Designing a minibinder against the mitomycin resistance protein

Target, mitomycin resistance protein: MPKSSTGTALWPAAKAATKAASAEDCQQLRQIPNVGPAMVKDFGLLGIRTPDDLVGADAFALYQRLCTLTMQRHDPCVLDTFMAAVDFMNGAAPRDWWRYTPQRKAQYPGI

Starting binder: PDLPAGMSDDDVRSFVRRLMRQLYPDEARIEAILEIIRTNPEAMRRIIADVREENPSLTAEQVEALFRRYFRIEDAENQ

Here is the predicted structure of the unmutated complex.
């Protein structure tokens, strides 16, 4: 384990955030189930600053725009996680992002 | 408990990288950590714990199996 007395900055994961149980309880993007620090950064690129910005959003449009803005193809699981986040903010109960994979493959088989 | 059935090598790659993106903010950090856990059992155990904190429905065995399969896929690509 490459760890020095001050080397914790490289290894430790970002602090876990307490996840909201429902959209009504969700005040910060990190509180959305499945959303970690990389996705908060992605949301920033997309102009999504708060959980309310996801209400009524189109997950596939967000994915396509992210790919365009970054000039790269992102892993399809990114779309799965956008689906989960949008679904949650529209009132669905928390659900693991990989449970959206079958729906994504059915709706968007080419990606 | 089962993960999505029939994951291709691409699916496993995407899944593992998505798990890492829940923990770390950028790809450079993710690549560095993946190289550490490839050969360091204590680092692997720590990553498994961190992944499970974000994904409580996953078992330690499932997470380890995903990472080990990921590394096998990556090793094959190195040929």
């Amino acid at each position: 384990m490459p760890k020095s007395s001050t080397g914790t900055a490289l290894w430790p994961a970002a602090k876990a955030a307490t996840k909201a149980a429902s959209a009504e309880d969700c005040q910060q993007l990190r509180q959305i189930p499945n959303v970690g620090p990389a996705m908060v950064k992605d949301f920033g690129l997309l102009g999504i600053r708060t959980p309310d910005d996801l209400v009524g959003a189109d997950a596939f449009a967000l994915y396509q725009r992210l790919c365009t803005l970054t000039m790269q193809r992102h892993d399809p699981c990114v779309l799965d996680t956008f689906m989960a986040a949008v679904d949650f903010m529209n009132g669905a109960a928390p659900r693991d992002w990989w449970r959206y994979t079958p729906q994504r493959k059915a709706q968007y088989p080419g990606i | 408990p089962d993960l999505p059935a029939g994951m291709s090598d691409d699916d496993v790659r995407s899944f593992v990288r998505r798990l890492m993106r829940q923990l770390y903010p950028d790809e450079a950090r993710i690549e560095a950590i993946l190289e550490i856990i490839r050969t360091n059992p204590e680092a692997m155990r720590r990553i498994i714990a961190d992944v499970r904190e974000e994904n409580p429905s996953l078992t330690a065995e499932q997470v380890e199996a995903l990472f080990r399969r990921y590394f096998r896929i990556e090793d094959a690509e190195n040929q």

Nothing here was measured: all structures and effects on binding are computational predictions.

1. The first variant combines F15L, Y24W and E42L. Binder F15 rests against target W97 and W98, Y24 hydrogen-bonds to the backbone of target W11 and touches A13, and E42 has no lasting partner. The calculation strongly disfavors the variant and cannot place it reliably. Altering two aromatic contacts at once may be too much, but the mutations cannot be judged separately.

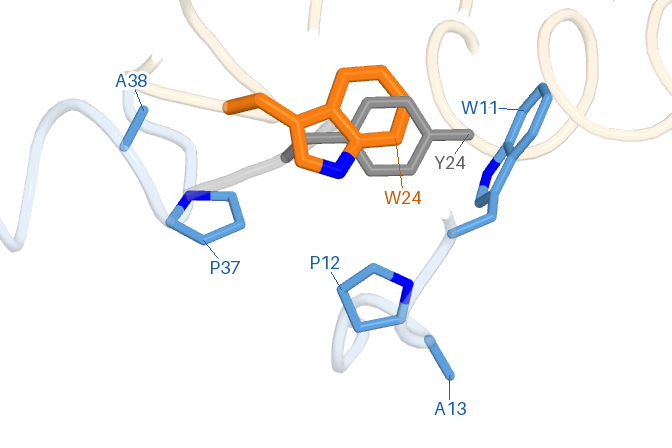
Y24W near target W11, P12, A13, P37 and A38, with the old side chain gray, the new one orange and target residues blue. Dashes in these pictures mark polar contacts in a single prediction; a bond that most other predictions lack is treated as absent in the text.

2. S57G removes a loop serine that hydrogen-bonds to target D96. The prediction is essentially unchanged, and the starting binder remains the best design so far. Glycine only grazes D96, so in this setting the hydrogen bond seems to count for little.

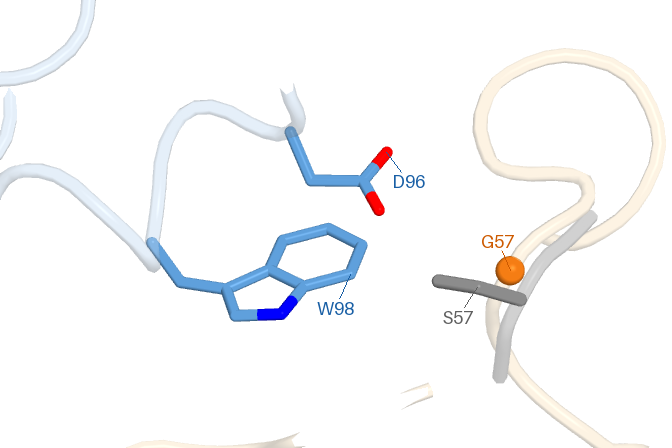
S57G beside target D96 and W98.

3. P25I replaces a loop proline that just brushes target P37, A38 and K41. This variant comes out far ahead in the prediction and becomes the best design so far. Isoleucine sits against P37 and A38, probably covering this small nonpolar patch better than the proline ring could. Binder Q22 and R46 also gain hydrogen bonds to the target backbone at N34 and W11, and Y24 reaches target A14, although R18 leaves target T81.

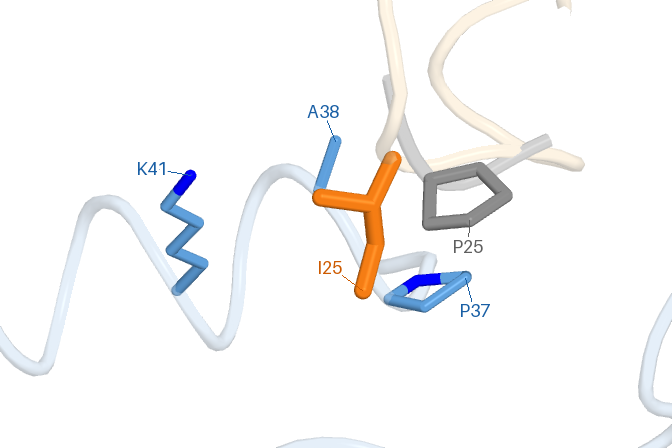
P25I beside target P37, A38 and K41.

4. Next come I25E, I33V and S57G together. Binder I25 covers target P37 and A38, I33 lies against target W11, and S57 bonds to target D96. The variant falls far behind in the prediction. Glutamate touches P37 and K41 without forming a salt bridge, valine contacts L10 and W11, and glycine has no partner. Binder Y24 also loses its hydrogen bond to W11. A charge on a nonpolar patch is a plausible cost, though the other mutations may contribute.

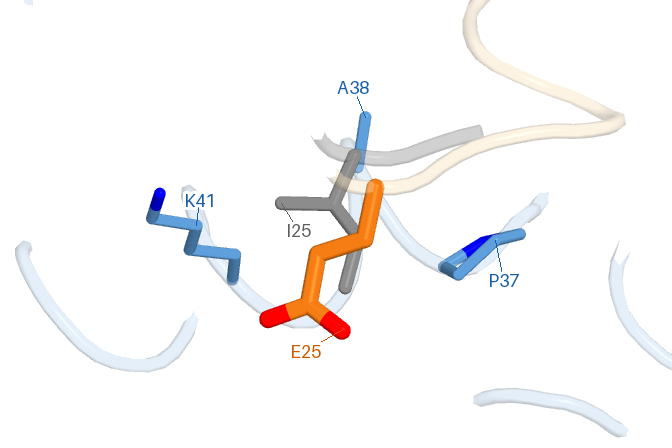
I25E beside target P37, A38 and K41.

5. S57G is tried alone again, now alongside I25, with the serine still bonded to target D96. This time the calculation disfavors it. Glycine barely reaches target D96 and W98. The lost hydrogen bond or a looser loop could be responsible, but the contacts do not explain why the same mutation was neutral before.

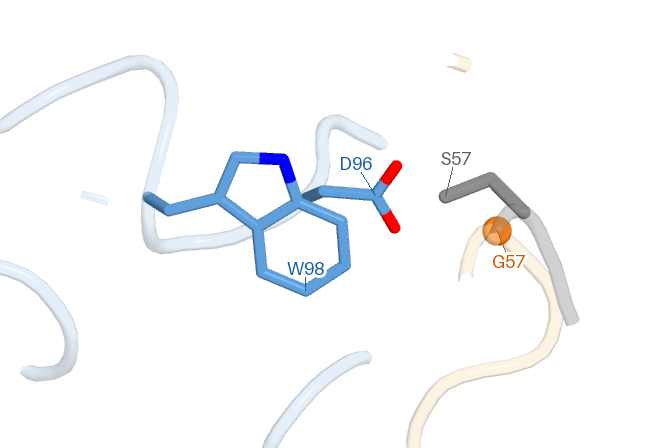
S57G, in the I25 background, beside target D96 and W98.

6. This variant carries D50L, E53K and S57A. In the third helix, binder D50 and E53 graze target A14 and A16 respectively, while S57 bonds to target D96. It is strongly disfavored by the calculation. Leucine reaches target W11, but lysine finds no partner and alanine cannot keep the bond to D96. Binder Y24 loses its bond to W11, and both L23 and Y24 leave A14. The new nonpolar contact apparently does not offset these losses.

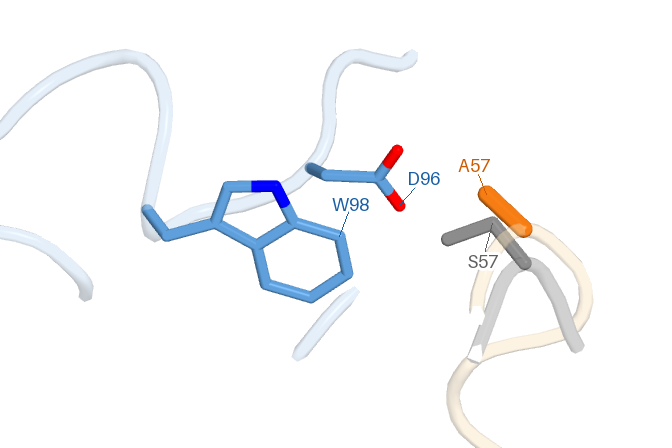
S57A beside target D96 and W98.

7. Y24G, R29F and I33V all act near the target's N-terminal loop. Binder Y24 contacts W11 and A14 there and hydrogen-bonds to W11 and the P12 backbone, R29 lies against P12, and I33 against W11. The variant comes out far behind, with no dependable binding arrangement predicted. Removing the well-connected tyrosine is the likeliest cause, though it is not tested alone.

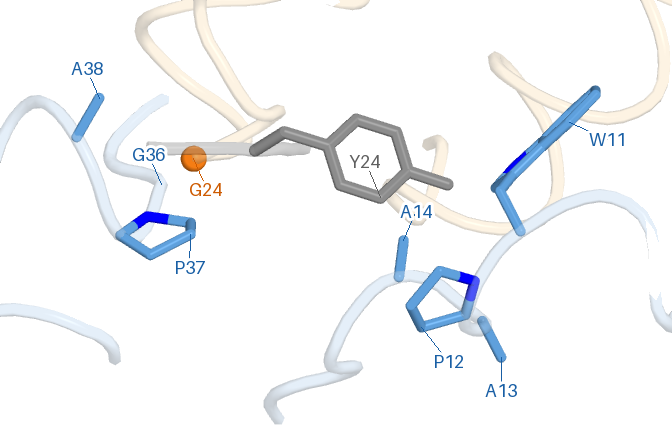
Y24G, with the variant laid onto the earlier design's pose, near target W11, P12, A13, A14, G36, P37 and A38.

8. R18F, I47M and E53A are introduced together. Binder R18 lies against target C77 and W97, while I47 and E53 only skim target W11 and A16 respectively. The calculation favors the variant, and all three mutations pass into the new best design so far. Phenylalanine contacts target M39, C77, V78, T81 and W97, a largely nonpolar pocket that should suit a ring better than a charged group. Methionine settles against W11, and alanine just reaches A14. Binder D50 gains a hydrogen bond to W11, while Q22 loses its bond to target N34. F18 makes the most conspicuous new contacts, but the credit belongs to the set.

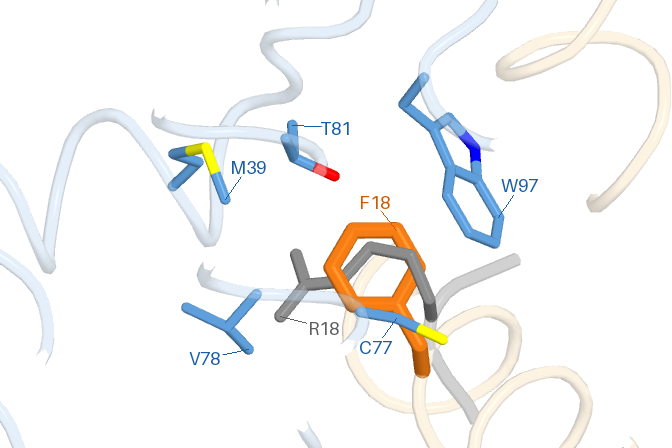
R18F among target M39, C77, V78, T81 and W97.

9. The next variant has R17M, L19R and Y24F. Binder R17 and L19 lightly touch target D75 and W97 respectively, and Y24 now rests on target P12 and A38. The prediction puts it far behind. The binder sits differently, with methionine free of the target, arginine against W97 and W98, and phenylalanine on W11. Placing a charge at position 19 or removing the tyrosine hydroxyl could each unsettle the fit.

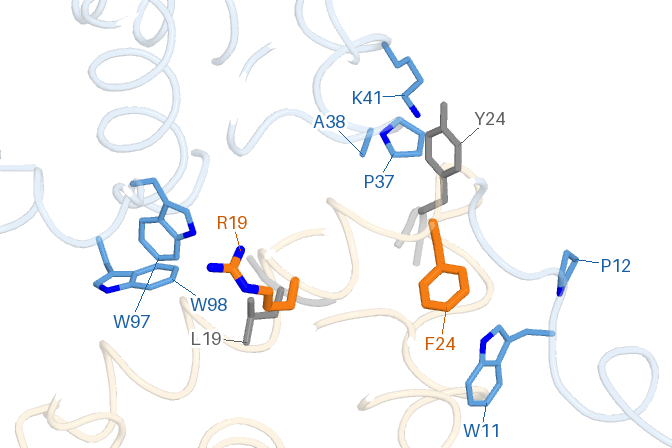
Y24F and L19R with target W11, P12, P37, A38, K41, W97 and W98.

10. L3R is paired with D50N. Binder L3 leans on target W98, and D50 hydrogen-bonds to target W11 and touches A14. The pair is disfavored by the calculation. Arginine makes no lasting contact, and binder P4 and S57 also leave W98. Asparagine bonds to the A14 backbone instead of W11. Both target tryptophans thus lose partners, which probably accounts for the decline.

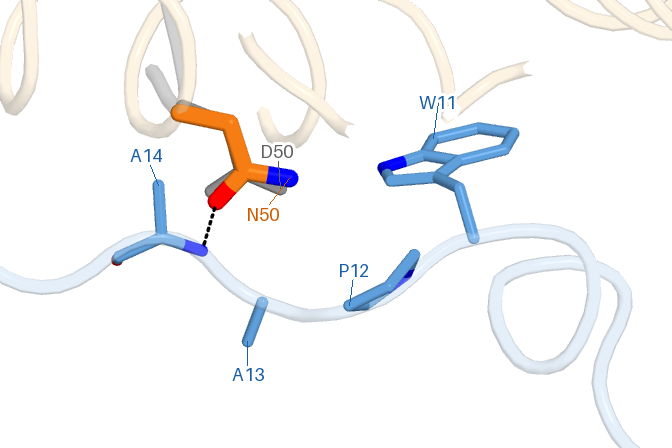
D50N beside target W11, P12, A13 and A14.

11. E54R reverses the charge of a binder glutamate that forms a salt bridge with target R30. It comes out far behind in the prediction. The arginine only brushes target K15 and P37. In this background it apparently gives up a charge pair and finds little to replace it.

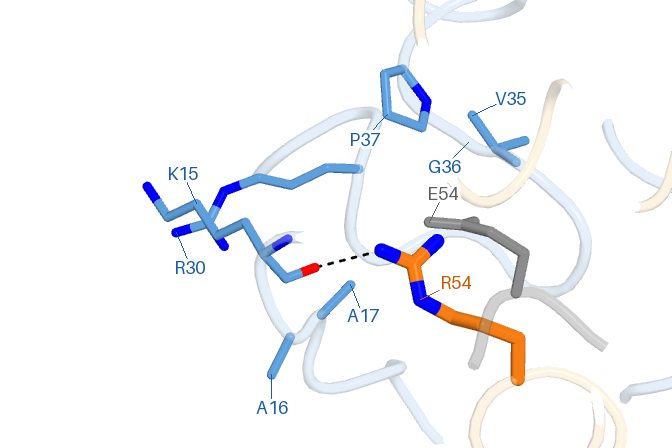
E54R near target K15, A16, A17, R30, V35, G36 and P37.

12. L19I changes only the branching of a first-helix residue that is in marginal contact with target W97. The calculation strongly disfavors it. Isoleucine touches W97 just as lightly, so the contacts offer no explanation. Branching next to the backbone suits a helix less well and might disturb the binder's own packing.

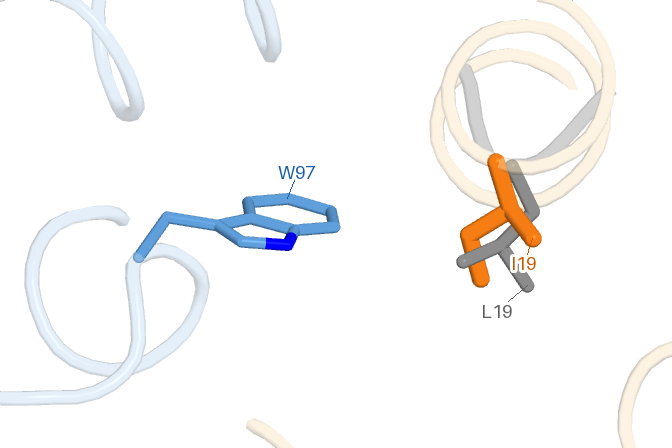
L19I beside target W97.

13. I37L and F67L come together. Binder I37, in the second helix, contacts target W11, while F67, in the fourth, has no regular contact with the target. The variant comes out ahead in the prediction and, with both mutations, becomes the best design so far. L37 barely reaches W11 and L67 still has no partner, so direct contacts do not explain the gain. A better fit among the binder's own helices is one possibility.

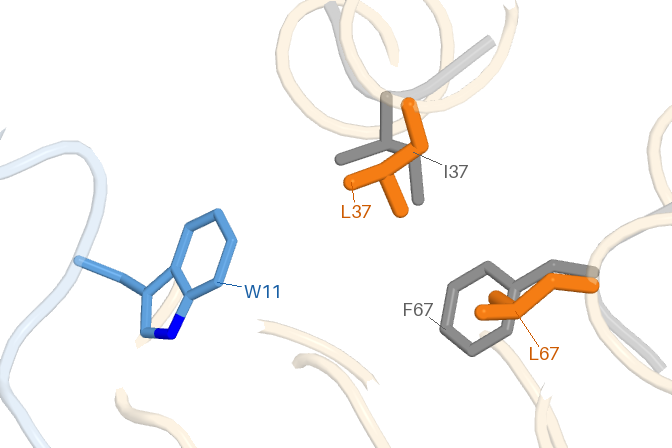
I37L and F67L, with target W11.

14. R29M and I36S accompany a second try of E54R. Binder R29 hydrogen-bonds to the backbone of target L10, I36 lies against L10, and E54 pairs with target R30. The prediction is about level, and the mutations are not kept. Positions 29 and 36 lose their contacts, but R54 now lies along target A14 and P37 and bonds to the K15 backbone. Binder D2 and L3 also engage target W98. These gains may balance the losses, suggesting that the cost of E54R depends on its surroundings.

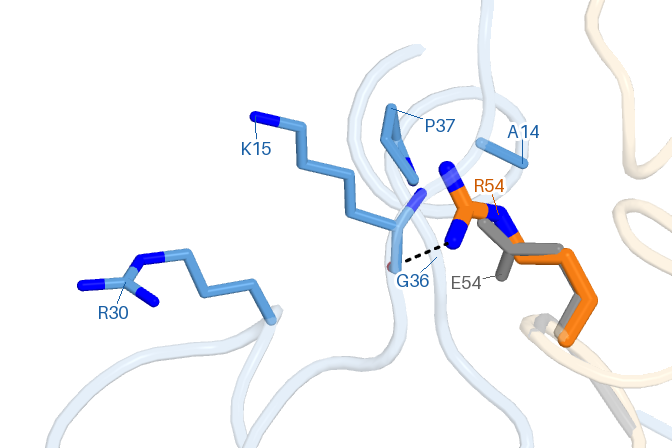
E54R near target A14, K15, R30, G36 and P37.

15. I33E puts a carboxylate where binder isoleucine nestles against target L10 and W11. The variant is disfavored by the calculation. Glutamate has no stable contact and the binder shifts, with L23 leaving W11 and both F18 and R21 leaving target V78, although S14 gains contacts at target D75 and C77. The two nonpolar target side chains probably make poor neighbors for a charge.

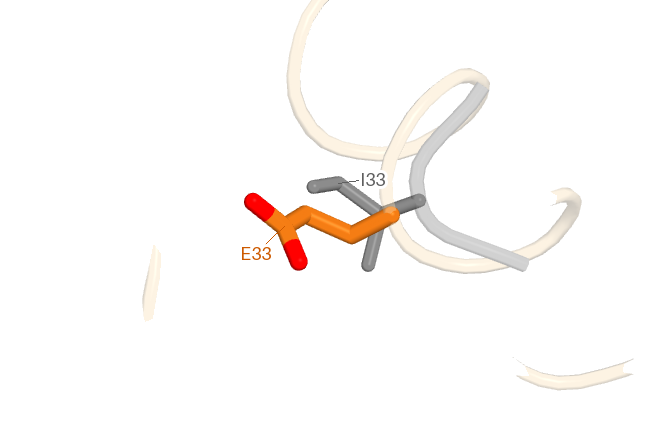
I33E, with the old binder laid onto the new pose and no target residue close enough to draw.

16. L23Y is combined with D50N. Binder L23 lies against target W11, and D50 hydrogen-bonds to W11 and touches A14. The variant lands far behind in the prediction. Tyrosine contacts A14 instead, asparagine bonds to the backbone of P12 and A14, and binder Y24 loses its hold on target P12 and P37. As in variant 10, N50 trades W11 for backbone, and the bulkier residue at 23 may also displace its neighbor.

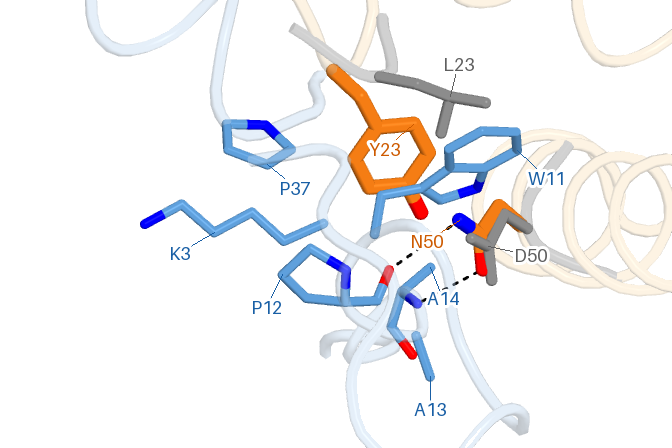
D50N and L23Y near target K3, W11, P12, A13, A14 and P37.

The best design overall is variant 13, which carries R18F, P25I, I37L, I47M, E53A and F67L. It comes out far ahead of the start in the prediction, with a confidently modelled interface.

Final binder: PDLPAGMSDDDVRSFVRFLMRQLYIDEARIEAILEILRTNPEAMRRMIADVRAENPSLTAEQVEALLRRYFRIEDAENQ

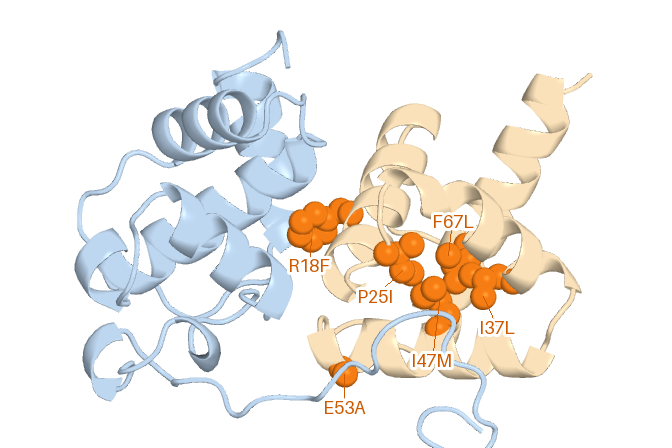
The final complex, with the target pale blue, the binder pale orange and side chains that differ from the start as orange spheres.

The predictions favor a binder that surrounds target L10 and W11 with nonpolar side chains, here L23, I25, I33, I36 and M47, supported by hydrogen bonds from R29, R46 and D50. Isoleucine at 25 is the only gain traced to a single mutation, though its partner changes from P37 and A38 to W11 as the design evolves. Tyrosine is preferred at 24, where it touches target P12 and bonds to the backbone of P37 and A38. Every variant replacing it does much worse, always with other mutations present.

Around target W97 and W98, the predictions favor further nonpolar cover. Binder F15 spans both rings, L58 meets W98, and F18 occupies the pocket formed by C77, V78, T81 and W97. Polar contacts complete the modelled interface: binder D11, R21 and E54 pair with target K105, D42 and R30 respectively, while N55 bonds to W97 and S57 to D96.

The calculations argue against glutamate at 33, isoleucine at 19 and, on evidence from combined mutations, glutamate at 25 or replacing D50. Removing the S57 hydroxyl or reversing the charge at 54 is at best neutral and otherwise costly in the prediction.